# Mutating a nanobody against an MbcA/ParS/Xre antitoxin

The target was an MbcA/ParS/Xre antitoxin family protein from Alcanivorax, or possibly one domain of it.

Target sequence: MKSTDQNDSALFKHLLAKASPLFSGDEAQTKRWLLTPLDILGGQAPYERAQNEEGLKEVQDLIGRLLHGVFS

Starting nanobody, numbered sequentially along the chain: QVQLVESGGGLVQVGGSLRLSCVVSGSVDDFYVLGWYRQAPGKRREMVADIFRTGTPRYAGSVKGRFTISRDNAKKTSYLQMNNVKPEDTGVYYCRLFEDDDYWGQGTQVTVSS

The predicted pose of the binder on its target:
């Protein structure tokens, strides 16, 4: 089984790319958002929530809803 | 301008305990992950444990149940309590702060003797 350190790096980069449009490509704001506890995620940060398959789907869905709301 | 200073390393006997501390100084965002990594001679640096600002910890499988990470947000400090240490725990332990940028400490040596 692979070490979790490589998977953690890949996961964060994935979320960074997916969430980046929320902040017009501003990497610093996107990183901050990924690490900020959010009430909608039960007080967990998006990156914190995404540590399992179910949580990852929740975060991806949240990002999608926020992007659609901005454009629709 | 962010600095991480580790302390608490040293010689410890197999089955013993040791507590490492990492103090963060400088201007840094409040929402960061604090972690501990280690590197044994001839091996790659590996994650040991980290902890989100909320207090949620993560552990490498090799240390789960033996090591405990904690943090004091007011003091900008993380702690690694190492219990029931084994020879394979020998190495240099580095503190890591992750937020916008990665920051690393200088490392502290932990040597487990039989």
């Amino acid at each position: 089984m692979k070490s979790t350190d490589q998977n953690d790096s890949a996961l964060f980069k994935h979320l960074l790319a997916k969430a980046s449009p929320l902040f017009s490509g501003d990497e610093a704001q996107t990183k901050r958002w990924l690490l900020t506890p959010l009430d909608i995620l039960g007080g967990q940060a998006p990156y914190e929530r995404a540590q399992n398959e179910e949580g990852l789907k929740e975060v991806q869905d949240l990002i999608g809803r926020l992007l659609h709301g901005v454009f629709s | 301008q962010v600095q991480l200073v580790e302390s608490g390393g040293g010689l410890v006997q197999v089955g013993g305990s040791l507590r490492l501390s990492c103090v963060v100084s400088g201007s840094v965002d409040d929402f960061y992950v604090l972690g501990w990594y280690r590197q044994a001679p001839g091996k790659r640096r590996e994650m040991v444990a980290d902890i989100f600002r909320t207090g949620t910890p993560r552990y490498a499988g090799s240390v789960k149940g033996r090591f405990t990470i904690s943090r004091d947000n007011a003091k900008k400090t993380s702690y690694l309590q190492m219990n029931n240490v084994k020879p394979e725990d020998t190495g240099v332990y580095y503190c890591r702060l992750f937020e916008d940028d990665d920051y690393w400490g200088q490392g502290t040596q932990v040597t487990v003797s039989s």

All structures and effects on binding described here are computed predictions, not measurements.

## 1. V33->L

V33->L was a probable improvement in predicted binding to the target. In the binder's CDR1, valine had only grazed target L35, whereas leucine, longer by one carbon, packed against it. The extra reach plausibly let two hydrophobic surfaces meet, although the binder also shifted on the target. This variant became the template, the best design so far and the base for further mutations.

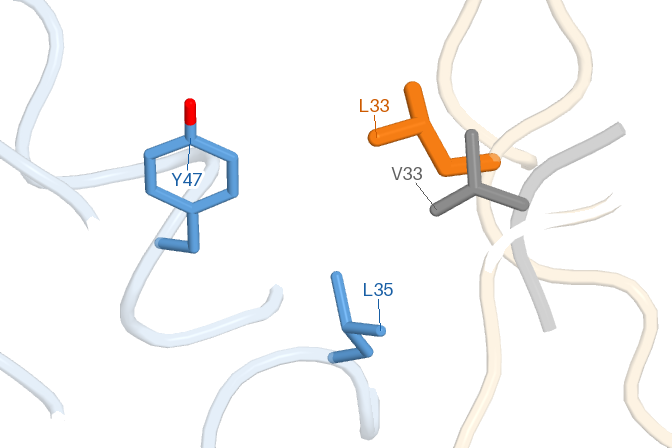
V33->L near target L35 and Y47, with the old side chain in gray, the new one in orange and target residues in blue. Only one of the repeated predictions is pictured each time, with dashes for its possible hydrogen bonds; the text follows the consensus of the predictions, so the two can differ.

## 2. F31->P and F98->I

Introduced into the template, F31->P and F98->I were a predicted setback for binding. In CDR3, F98 had packed against target F12 and L35, but isoleucine only brushed L35. Position 31 in CDR1 made no consistent contact before or after. Binder Y32 gained hydrogen bonds to target E48 and the backbone of A45, and packed on A45.

Poorer hydrophobic packing at 98 may have outweighed those gains, though proline could also have strained CDR1. Neither mutation was kept.

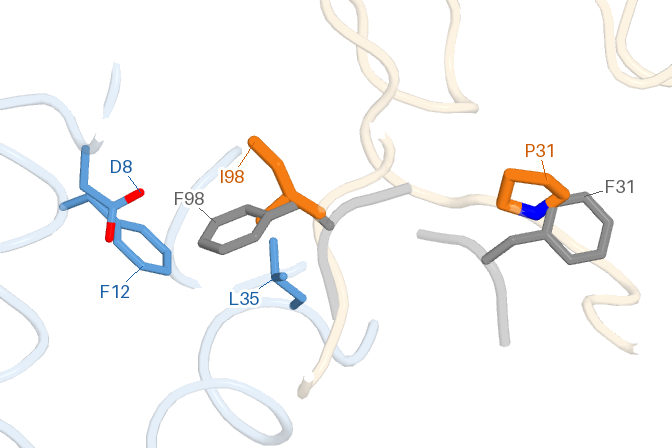
F98->I and F31->P, with target D8, F12 and L35.

## 3. F31->E

The predicted binding outcome for F31->E, relative to the template, was a large loss. The variant had no reliable docked arrangement and was dropped. Because F31 had no consistent target contact in this template, the contacts do not explain the result. Replacing an aromatic ring with a negative charge may have disturbed CDR1.

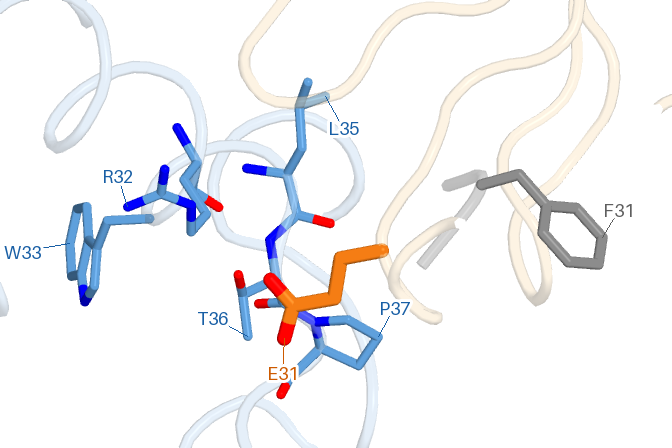
F31->E overlaid on the template's pose, with target R32, L35, T36 and P37.

## 4. F52->I

F52->I was a probable severe impairment of predicted binding. In CDR2, the ring of F52 had rested against target Y47 and E48. With isoleucine, the binder could not be placed with confidence. Both side chains are hydrophobic, so shape probably mattered: a compact, branched group cannot supply a ring's broad, flat face. The template kept F52.

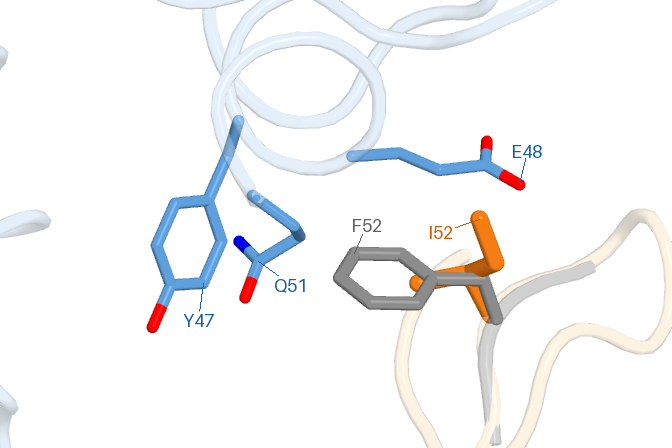
F52->I overlaid on the template's pose, with target Y47, E48 and Q51.

## 5. R96->Y

In this binder, R96->Y was predicted to be a major setback for binding. R96, at the base of CDR3, had formed a salt bridge with target D8, and the tyrosine variant found no dependable binding position. Tyrosine can hydrogen bond but has no positive charge to pair with aspartate, which likely contributed. R96 stayed.

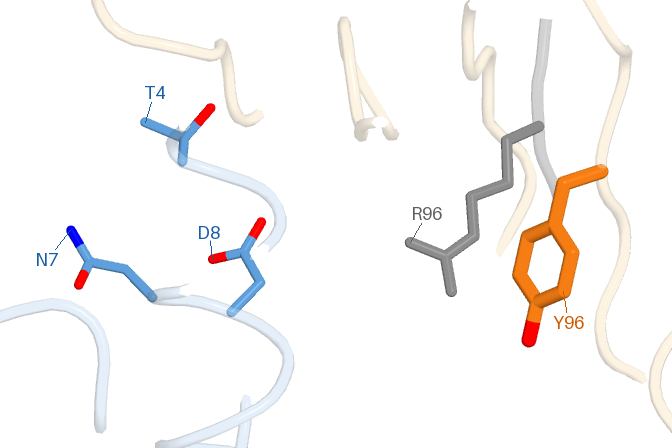
R96->Y, with target T4, N7 and D8.

## 6. F52->L and F98->M

Compared with the template, F52->L with F98->M gave a large predicted loss. The pair removed the binder's rings from target Y47 and E48 and from target F12 and L35, and no trustworthy complex emerged. This fitted the earlier hint that position 52 needed its ring, but methionine's share could not be separated. Both mutations were discarded.

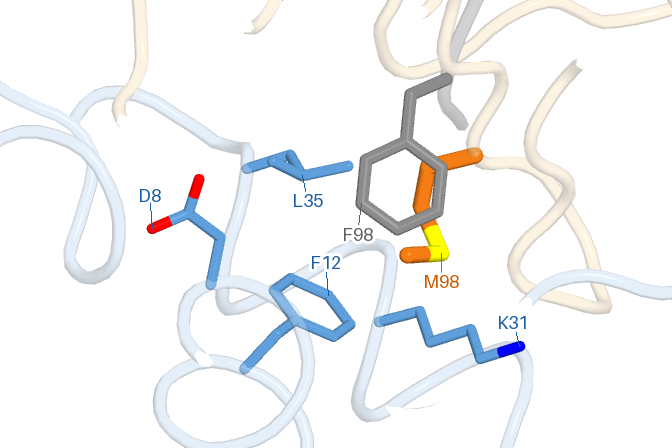
F98->M, with target D8, F12, K31 and L35.

## 7. F98->L

F98->L was a probable improvement in modelled binding. Leucine packed against target F12 and L35, just as phenylalanine had, but the binder settled differently. Binder F31 now packed on target T36 and P37, and binder T56 on target E48, while binder Y32 left target L35.

The smaller side chain may have filled the hydrophobic patch while letting the other loops sit closer. Leucine branches farther from the backbone than isoleucine, which might explain why it held contacts that I98 had lost. This variant became the template.

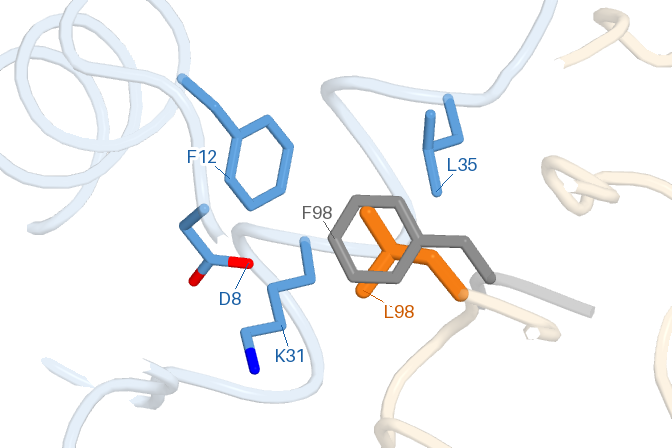
F98->L, with target D8, F12, K31 and L35.

## 8. F52->R and L98->P

Together, F52->R and L98->P were a major predicted setback for binding. F52 had packed on target Y47 and E48, and L98 on target F12 and L35; the variant had no credible pose. Arginine might in principle pair with E48, but there was no sign of this. Proline also has little reach and constrains the backbone. Either mutation could have been responsible, and neither was kept.

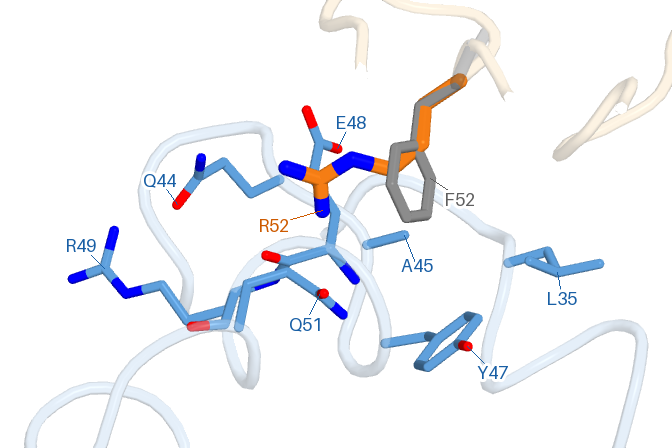
F52->R overlaid on the template's pose, with target Y47, E48 and Q51.

## 9. F31->E with L98 in place

The predicted outcome for F31->E on the newer template was again a large loss. This time F31 had been packing against target T36 and P37, a surface with no charge to complement glutamate. The variant could not be docked reliably and was dropped. Since the mutation had also hurt when that packing was absent, an effect on the loop itself remained plausible.

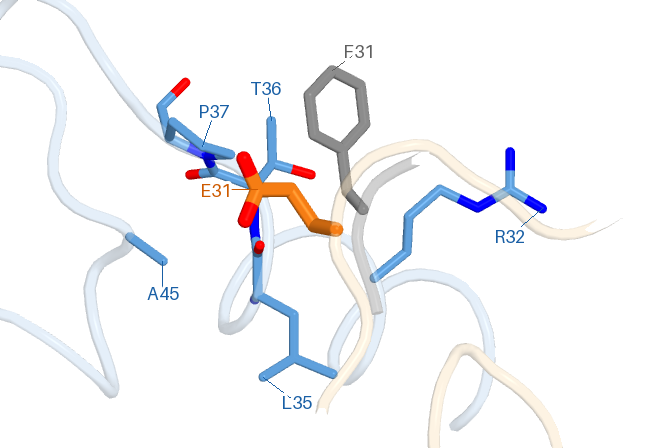
F31->E overlaid on the template's pose, with target R32, T36 and P37.

## 10. F31->M and L33->V

F31->M with L33->V was a probable severe impairment of computed binding. In the template, F31 lay against target T36 and P37, and L33 now packed on target Y47. The variant's placement was uncertain. Both replacements were hydrophobic, suggesting that CDR1 also needed suitable size and shape. Returning to valine undid an earlier gain, so methionine could not be judged separately. The template stood.

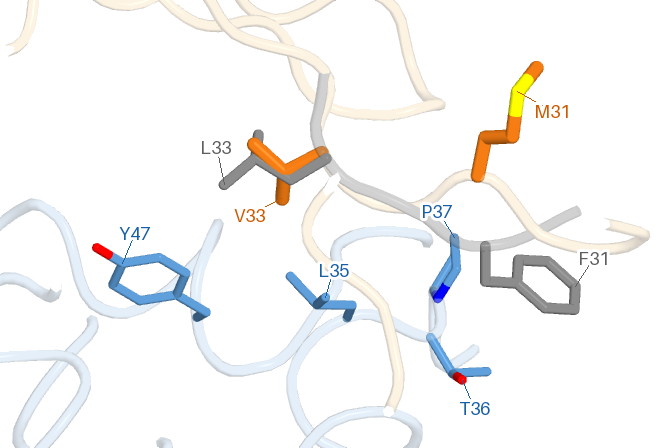
F31->M and L33->V overlaid on the template's pose, with target L35, T36, P37 and Y47.

## 11. R58->T and D102->H

Introduced together, R58->T and D102->H were predicted to set binding back sharply. R58 in CDR2 had hydrogen bonded to and packed against target Y47 and Q51. D102 in CDR3 had sat near the like charge of target D8.

Removing that possible repulsion might have seemed helpful, yet no convincing complex formed. Threonine may have been too short to reach the target, or histidine may have upset CDR3. Neither was carried forward.

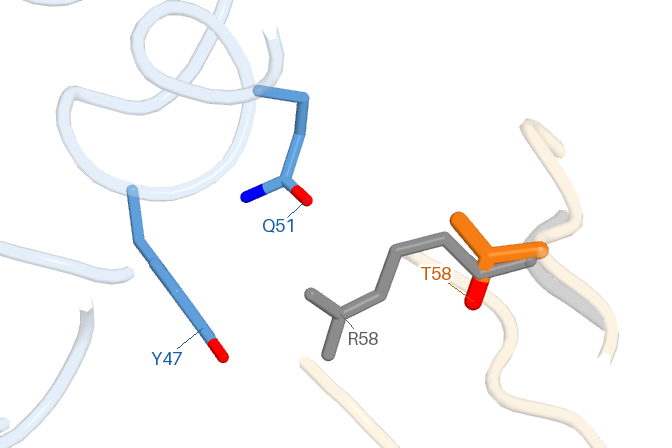
R58->T overlaid on the template's pose, with target Y47 and Q51.

## 12. R58->L and D100->P

Against the template, R58->L with D100->P gave a predicted gain. Binder L58 kept the packing on target Q51 but lost arginine's hydrogen bonds and its contact with Y47. In CDR3, D100 had packed on target A28 and formed a salt bridge with R32, while proline packed on A28, K31 and R32.

Both positions traded polar interactions for nonpolar contact, which the hydrocarbon stretches of glutamine, lysine and arginine can support. The hydrogen bonds and salt bridge therefore appeared replaceable, though neither mutation could claim the gain alone. Both entered the template.

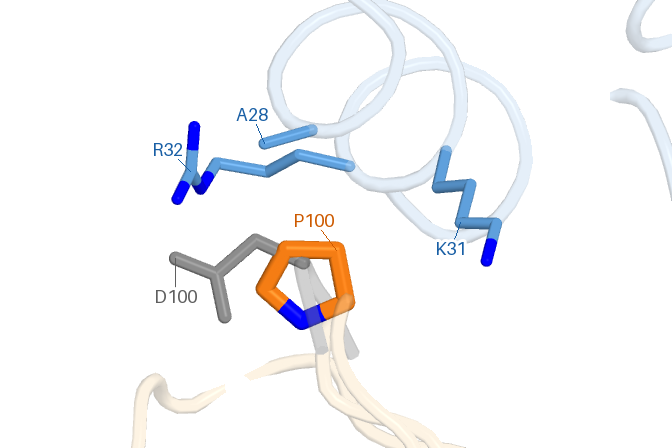
D100->P, with target A28, K31 and R32.

## 13. E99->N and P100->D

E99->N with P100->D was a probable improvement in predicted binding. In CDR3, E99 had made no lasting contact, and asparagine lightly touched target K31 and L35. The restored D100 regained its salt bridge with target R32 and kept the packing on A28. Binder R44, in the framework, gained a hydrogen bond to target Q6.

The loop may have preferred a small neutral residue beside the acid that engaged R32, but the two effects were not separated. This variant became the template.

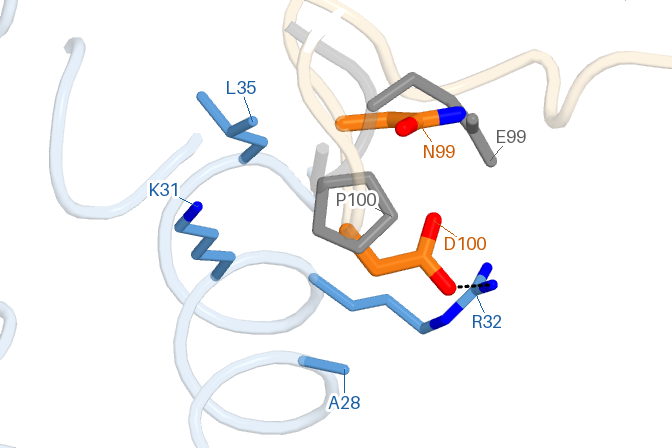
P100->D and E99->N, with target A28, K31, R32 and L35.

## 14. D29->S and L58->R

In the template, D29->S and L58->R were a predicted setback for binding. D29 in CDR1 had formed a salt bridge with target R32, whereas serine made no consistent contact. Binder R58 recovered its hydrogen bonds and packing with target Y47 and Q51.

Those recovered contacts did not make up the difference. The lost salt bridge was a plausible cause, although leucine may also have suited position 58 better. D29 and L58 stayed.

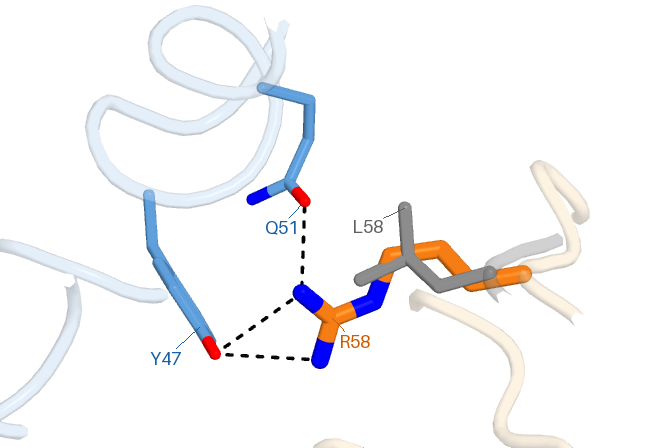
L58->R, with target Y47 and Q51.

## 15. N99->F and D100->L

Relative to the template, N99->F with D100->L gave a large predicted loss. Binder F99 packed on target R32, replacing asparagine's light contact with K31 and L35. Binder L100 packed on target A28 and R32 but could not form the salt bridge.

The P100 variant had fared well without that bridge, so its loss was probably not the whole explanation. Adjacent bulky hydrophobic residues may have fitted poorly around the charged R32. The pair was dropped.

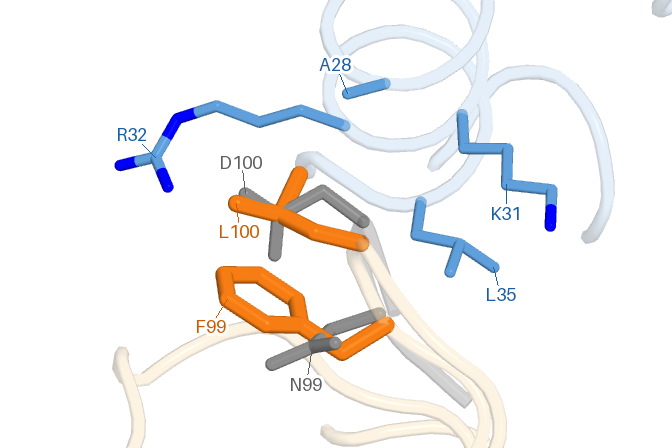
D100->L and N99->F, with target A28, K31, R32 and L35.

## 16. N99->H

N99->H was a probable wash for predicted binding. Histidine packed on target R32 instead of grazing K31 and L35, while binder R44 lost its hydrogen bond to target Q6. These changes may have offset each other. A ring at 99 appeared tolerable with D100 present, but brought no clear benefit, so the template kept N99.

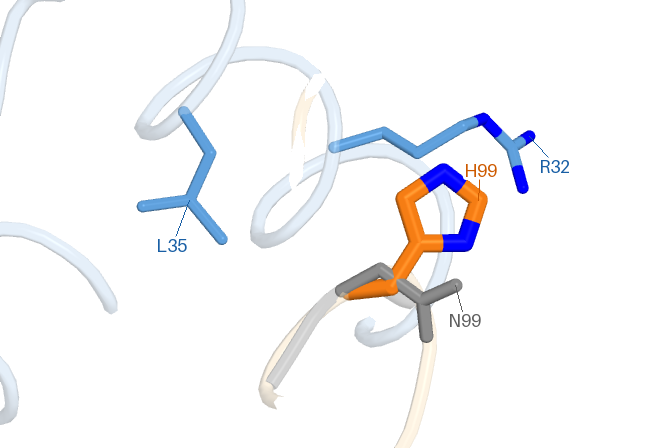
N99->H, with target R32 and L35.

## The final design

The best design was variant 13, carrying V33->L, R58->L, F98->L and E99->N. It had a confidently modelled interface and was predicted to bind far better than the starting nanobody.

Final sequence: QVQLVESGGGLVQVGGSLRLSCVVSGSVDDFYLLGWYRQAPGKRREMVADIFRTGTPLYAGSVKGRFTISRDNAKKTSYLQMNNVKPEDTGVYYCRLLNDDDYWGQGTQVTVSS

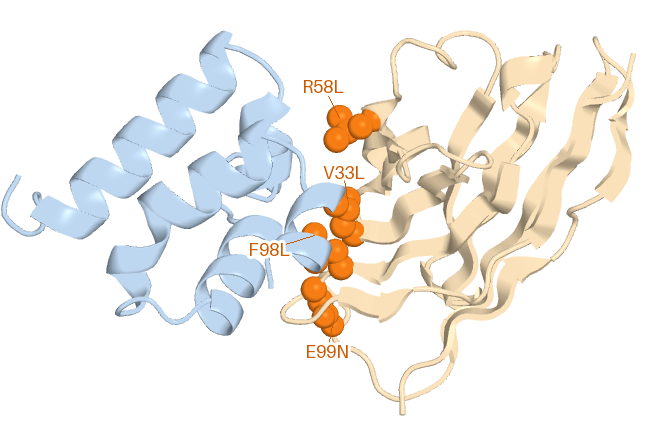
The final complex, with the target in pale blue, the binder in pale orange and the side chains that differ from the start as orange spheres.

## What the target wants from a binder

The predictions favored well-fitted hydrophobic side chains: binder L98 against target F12 and L35, and binder L33 against target Y47. They also favored phenylalanine at binder position 52, against target Y47 and E48, and at 31, against target T36 and P37. Binder L58 on target Q51 was compatible with the best result, though never tested alone.

Around this packing, the predictions favored complementary charges, with binder R96 facing target D8, and binder D29 and D100 facing target R32. Proline was also accommodated at 100, and asparagine or histidine at 99. Binder T54 and T56 hydrogen bonded to target E48, and framework residues Y37, R44 and W104 met target Q6 or N7, but none of these was mutated.

The predictions argued against glutamate at binder position 31, losing the ring at 52, tyrosine at 96, and bulky hydrophobic residues at 99 and 100 together. Added contacts did not guarantee better predicted binding, and the best design still held binder D102 near the like charge of target D8.